# A nanobody against a bacterial nucleotidyltransferase domain

The target is a bacterial polymerase beta nucleotidyltransferase domain-containing protein.

Target sequence: MILITKELPDEFKDDIIEAIKILNNAGCKEVYIFGSLVRGNYNEFSDIDIAVRGLSKKIFFEIGGKLLMNLKHKFDLVELEEGNSFSEFIEENEVFIRVA

Starting nanobody, numbered sequentially along the chain: QVQLVESGGGLVQAGDSLTLSCAASGRTFSTYSMGWFRQHPGKEREFVASIEPGDNSTYYADSVKGRFTISRDDVKNMVYLQMNSLKPEDTAVYYCAAFGGGFLTQSPSSQFYWGQGTQVTVSS

Every structure and every change in binding described here is computed rather than measured.

## The binder's aromatic residues

Is M34I+F112E predicted to weaken the interaction between binder and target?

Yes, sharply. In the starting design, CDR3 residue F112 lies against the target's helix at F61, G64, G65 and L68, while M34 in CDR1 only grazes F61. The variant cannot be placed reliably. A charge on that nonpolar surface is a plausible cause, though M34I may contribute.

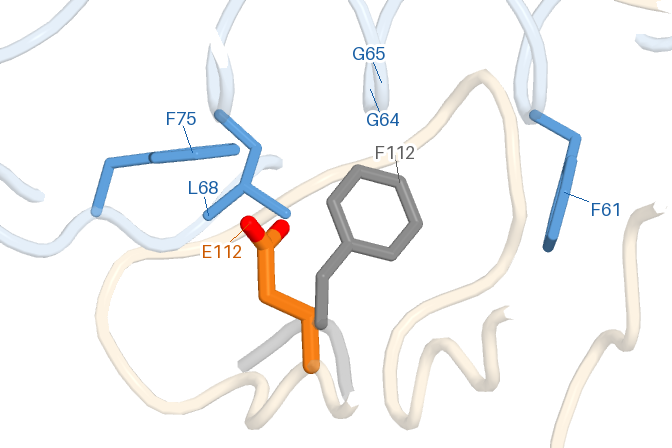
F112E overlaid on the earlier pose near target F61, G64, G65 and L68, with the old side chain gray, the new one orange and target residues blue. Throughout, dashed lines are the polar contacts of just the one model drawn; a bond that most other predictions lack is treated as absent in the text.

Is the Y59R+F112P variant's predicted binding stronger or weaker?

Much weaker, with no dependable pose. Y59 in CDR2 normally rests against target K57 and K58, where arginine could be repelled. Proline at binder position 112 removes the aromatic ring and constrains the backbone, so either mutation could be responsible.

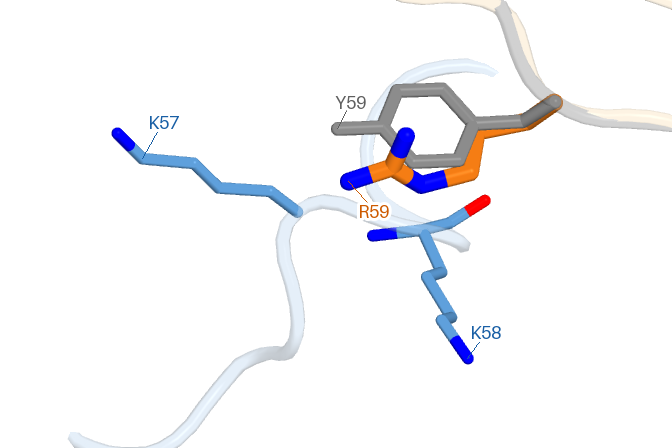
Y59R overlaid on the earlier pose beside target K57 and K58.

What is the predicted net effect of F99L+T105I?

A loss in binding. Of these CDR3 residues, F99 meets target F60, F61 and F75, while T105 makes no lasting contact. The variant's placement is uncertain, but leucine may fill that aromatic cluster less well.

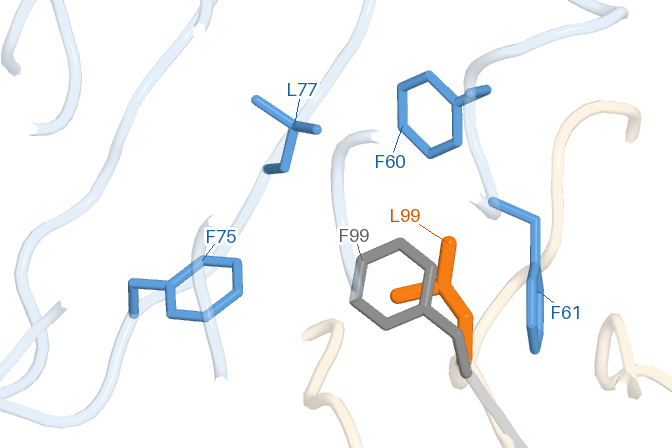
F99L near target F60, F61, F75 and L77.

Suppose S107T+F112V is swapped in. Would that be a predicted upgrade?

No, a large downgrade, again without a trustworthy pose. S107 in CDR3 has no regular target partner. Valine keeps binder position 112 hydrophobic but is much shorter, hinting that reach matters too. The starting design remains the current lead.

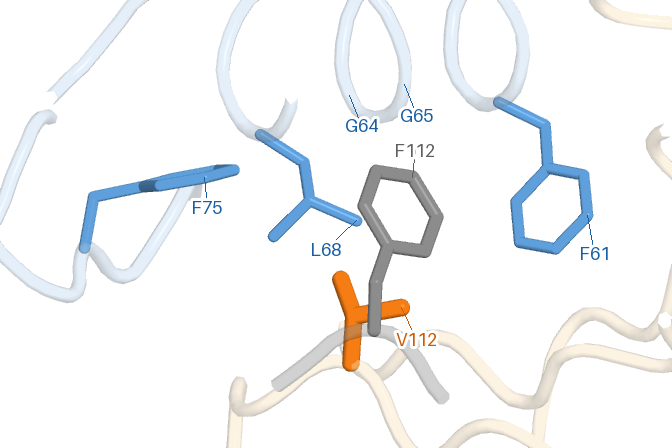
F112V near target F61, G64, G65 and L68.

## CDR3 and the target's strand

If the binder carried G101R+F103Y, would its modelled binding get stronger?

Yes, much stronger, and this variant becomes the current lead. G101 has no stable contact, whereas the new R101 leans on target F60 and forms a salt bridge with E79. Arginine suits this spot, pairing a long hydrocarbon stem with a positive tip. The ring at binder position 103 moves from target V78 to F86. The pose also shifts, with binder F99 trading target F60 for G65 and L68, so neither mutation earns sole credit.

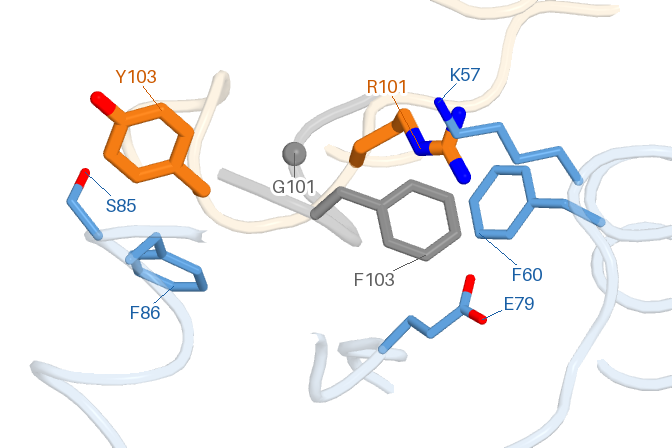
G101R+F103Y near target F60, E79 and F86, with the old binder overlaid on the new pose.

Is R101K+Q111Y predicted to be affinity-enhancing, affinity-reducing or affinity-neutral?

Strongly affinity-reducing. Lysine still reaches target F60 but loses the E79 salt bridge despite its matching charge. In the current lead, CDR3 residue Q111 touches target D76 and hydrogen-bonds to the L77 backbone; tyrosine does neither. Losing these polar links probably explains the drop.

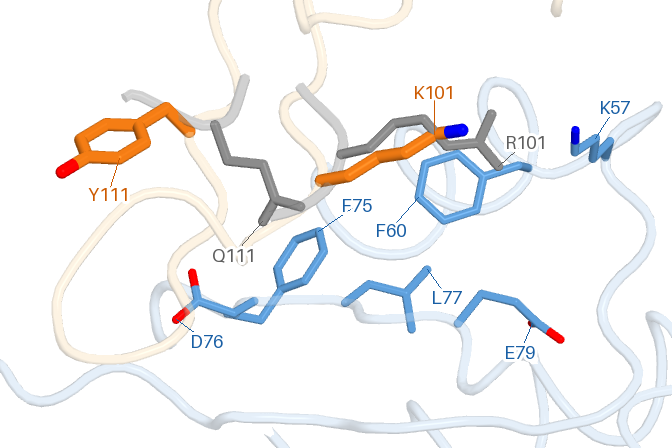
R101K+Q111Y near target F60, D76, L77 and E79.

Does M34Y+R101S weaken the modelled interaction?

Yes, it does. Binder position 34 only skims target F61 with either residue. Serine at 101 gives up arginine's hold on target F60 and E79 for faint contact with D76, V78 and F86, and the pose shifts. A short, neutral side chain seems a poor substitute.

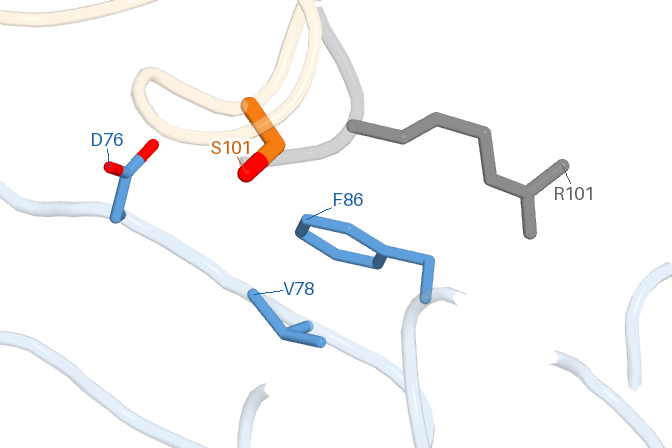
R101S near target D76, V78 and F86, with the old binder overlaid on the new pose.

Which word fits the predicted binding of Y103T+F112D, stronger or weaker?

Weaker, by a wide margin. Threonine hardly reaches target F86, which Y103 rests on. Aspartate abandons target L68 and F75, the partners of F112 in the current lead. In the shifted pose, binder R101 gains a salt bridge to target E81, apparently too little to offset the lost rings.

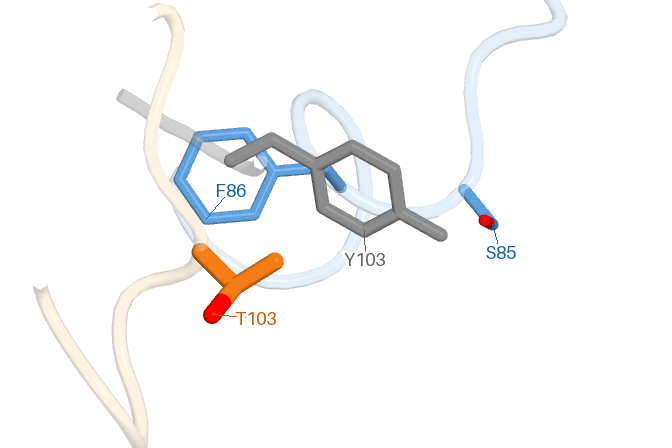
Y103T beside target S85 and F86.

What is the net effect on predicted binding when the current lead takes on G102S+S107R?

A gain, and both mutations are carried forward. G102 only brushes target L77 and F86, while serine sits against V78 and hydrogen-bonds to the E79 backbone. R107 adds just a slight touch on target F86, and binder Y103 moves from F86 to E79. The contacts point to serine, though it is not tested alone.

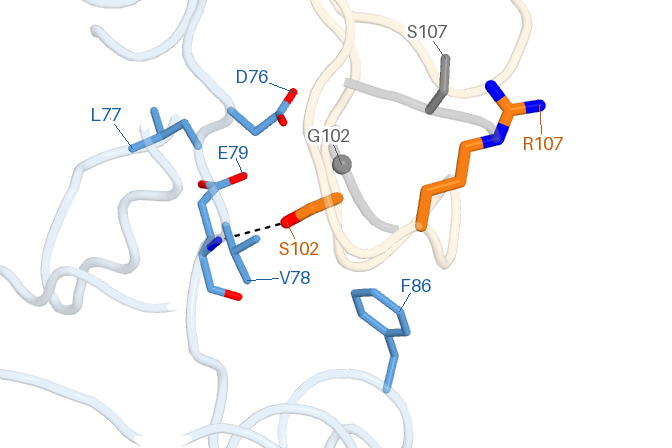
G102S+S107R near target L77, V78, E79 and F86.

## CDR1, CDR2 and the central CDR3 loop

Would swapping in S33Y+Y59W be an upgrade for predicted binding?

No, a downgrade. Tyrosine at CDR1 position 33 meets the same target F60 and F61 as serine, while W59 keeps target K58 but loses K57. The pose shifts, breaking binder D55's salt bridge to target K57 and binder S102's backbone hydrogen bond. The added bulk may displace both loops.

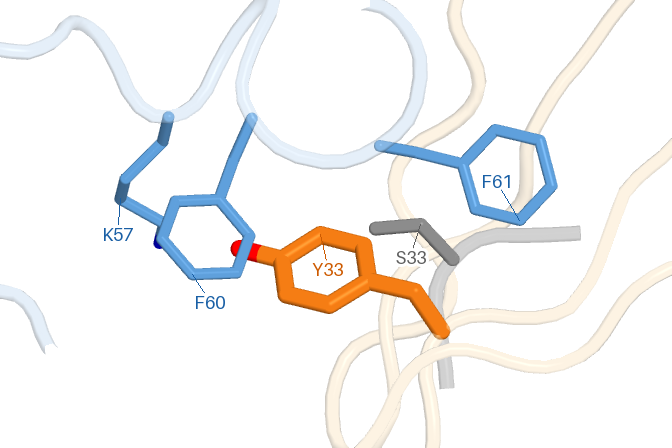
S33Y near target K57, F60 and F61.

With R101K+S102G, would the binder be expected to hold the target more tightly?

No, far less tightly. Lysine again keeps target F60 without the salt bridge, and glycine loses V78 and the backbone hydrogen bond, merely grazing D76. Both links to target E79 disappear, which suggests that it is an important anchor.

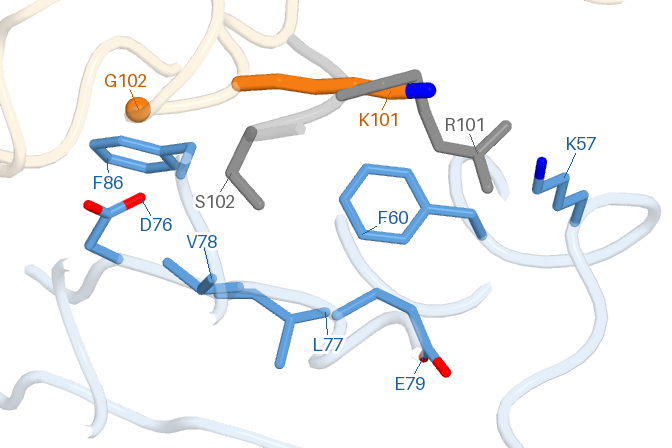
R101K+S102G near target F60, D76, V78 and E79.

How is S50F+S110R predicted to affect affinity: enhancing, reducing or neutral?

Greatly reducing. S50 in CDR2 sits against target F61, and S110 in CDR3 lightly touches F75, D76 and L77. Both replacements are much larger and might crowd the interface, but without a reliable pose the cause stays open.

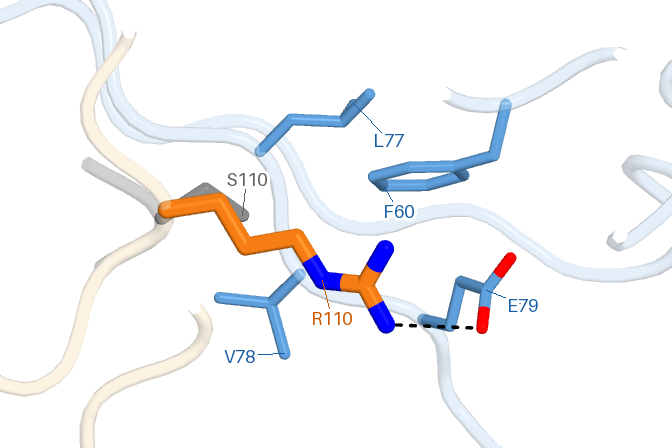
S110R near target F60, L77, V78 and E79.

Is D55N+S102E expected to weaken the interaction?

Yes, severely. Neutral asparagine in CDR2 loses the salt bridge to target K57. Glutamate at binder position 102 loses target V78 and the E79 backbone, perhaps because it is too long and is repelled by the acidic strand.

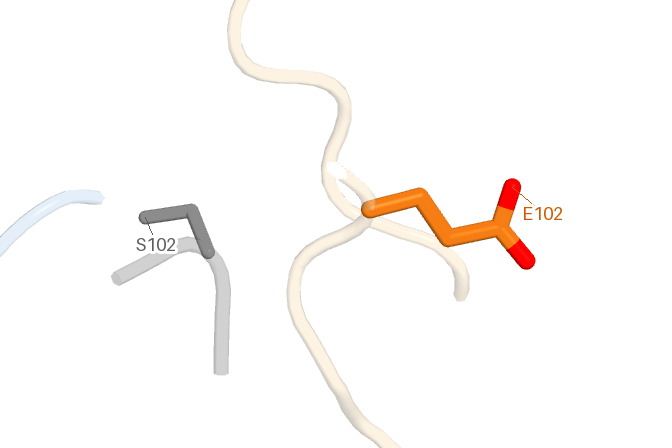
S102E, with the old binder overlaid on the new pose and no target residue close enough to draw.

## Binder position 99 and the target's helix

Does S50T+F99W give stronger or weaker predicted binding?

Weaker. Threonine retains serine's contact with target F61. Tryptophan keeps target F60, F61 and G64, and exchanges G65 for F75 and L77. However, the pose shifts and binder D55 and R101 lose their salt bridges, so the larger ring may come at the expense of polar pairing.

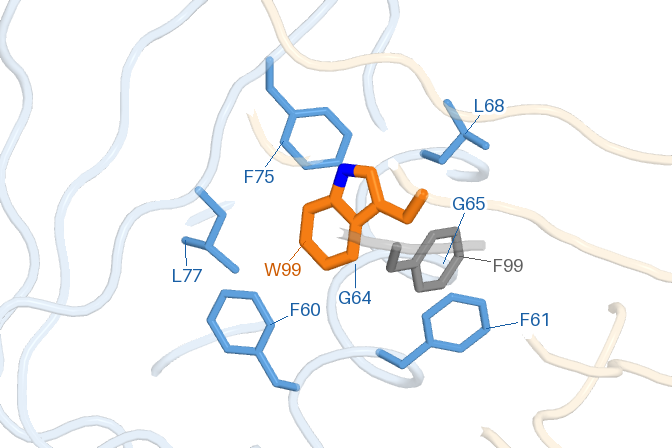
F99W near target F60, F61, G64, F75 and L77.

What is the computed net effect of F99L+R107N?

A net loss. Leucine holds target F60 and F61 but no longer reaches G64 and G65, and binder S102 loses its backbone hydrogen bond. Asparagine, like arginine, only brushes target F86, making leucine the likelier cause.

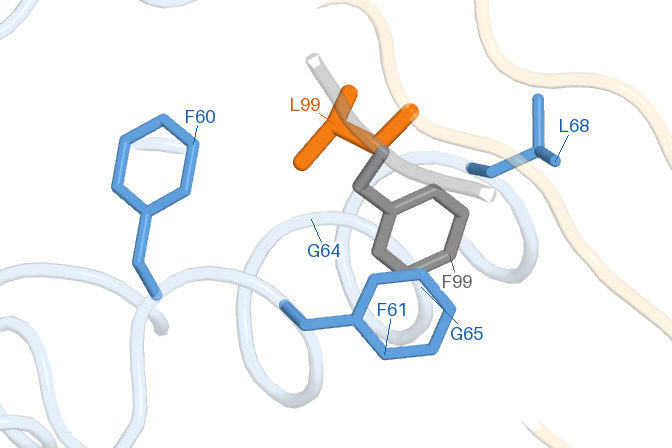
F99L near target F60, F61, G64 and G65.

Suppose the binder took F99G+S102P. Would predicted binding be upgraded?

No, it would fall steeply. Glycine reduces the helix contacts of binder F99 to a faint touch on target F61. Proline meets target V78 and F86, but has no hydroxyl or backbone NH to offer the E79 backbone.

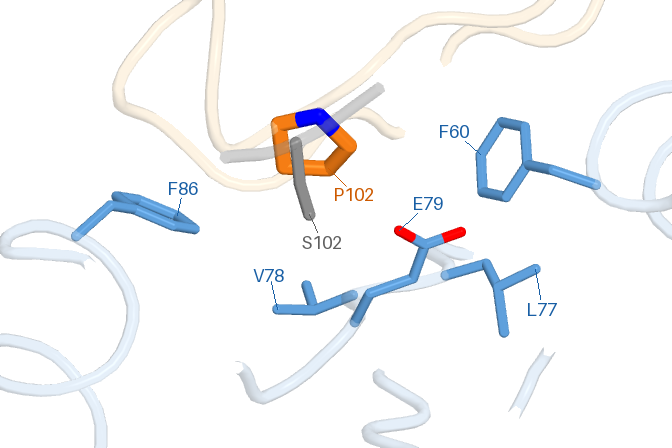
S102P near target L77, V78, E79 and F86.

## What this target wants

The best design carries G101R+G102S+F103Y+S107R. It is predicted to bind far better than the starting nanobody, with moderate confidence in the modelled interface.

Final sequence: QVQLVESGGGLVQAGDSLTLSCAASGRTFSTYSMGWFRQHPGKEREFVASIEPGDNSTYYADSVKGRFTISRDDVKNMVYLQMNSLKPEDTAVYYCAAFGRSYLTQRPSSQFYWGQGTQVTVSS

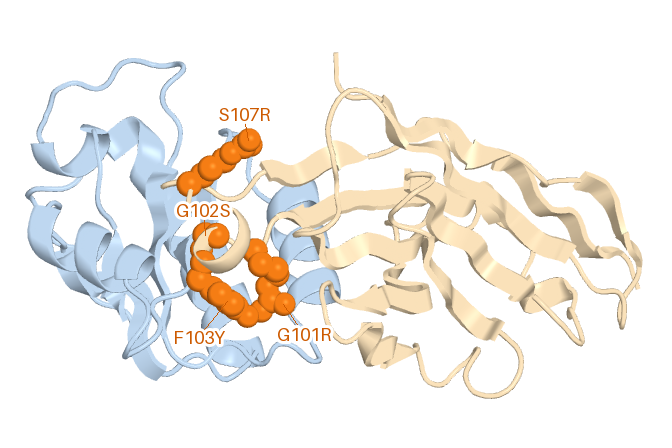
The final complex, with the target pale blue, the binder pale orange and side chains that differ from the start as orange spheres.

The predictions favor aromatic cover for the target's nonpolar surface. Binder F99 lies across target F60, F61, G64 and G65, and binder F112 meets L68 and F75. Framework residues F37, F47 and W114, never varied here, complete the helix contact. Phenylalanine is favored at both 99 and 112, as every variant replacing either fares worse.

Around that core, the predictions favor arginine at binder position 101 for target F60 and E79, serine at 102 for V78 and the E79 backbone, and tyrosine at 103 beside E79 and E81. Binder D55 and Y59 suit the target's K57 and K58.

They argue against lysine at binder position 101, acidic residues at 102 or 112, and added bulk at 33, 50 or 110. Because mutations come in pairs throughout, each single-position preference remains an inference.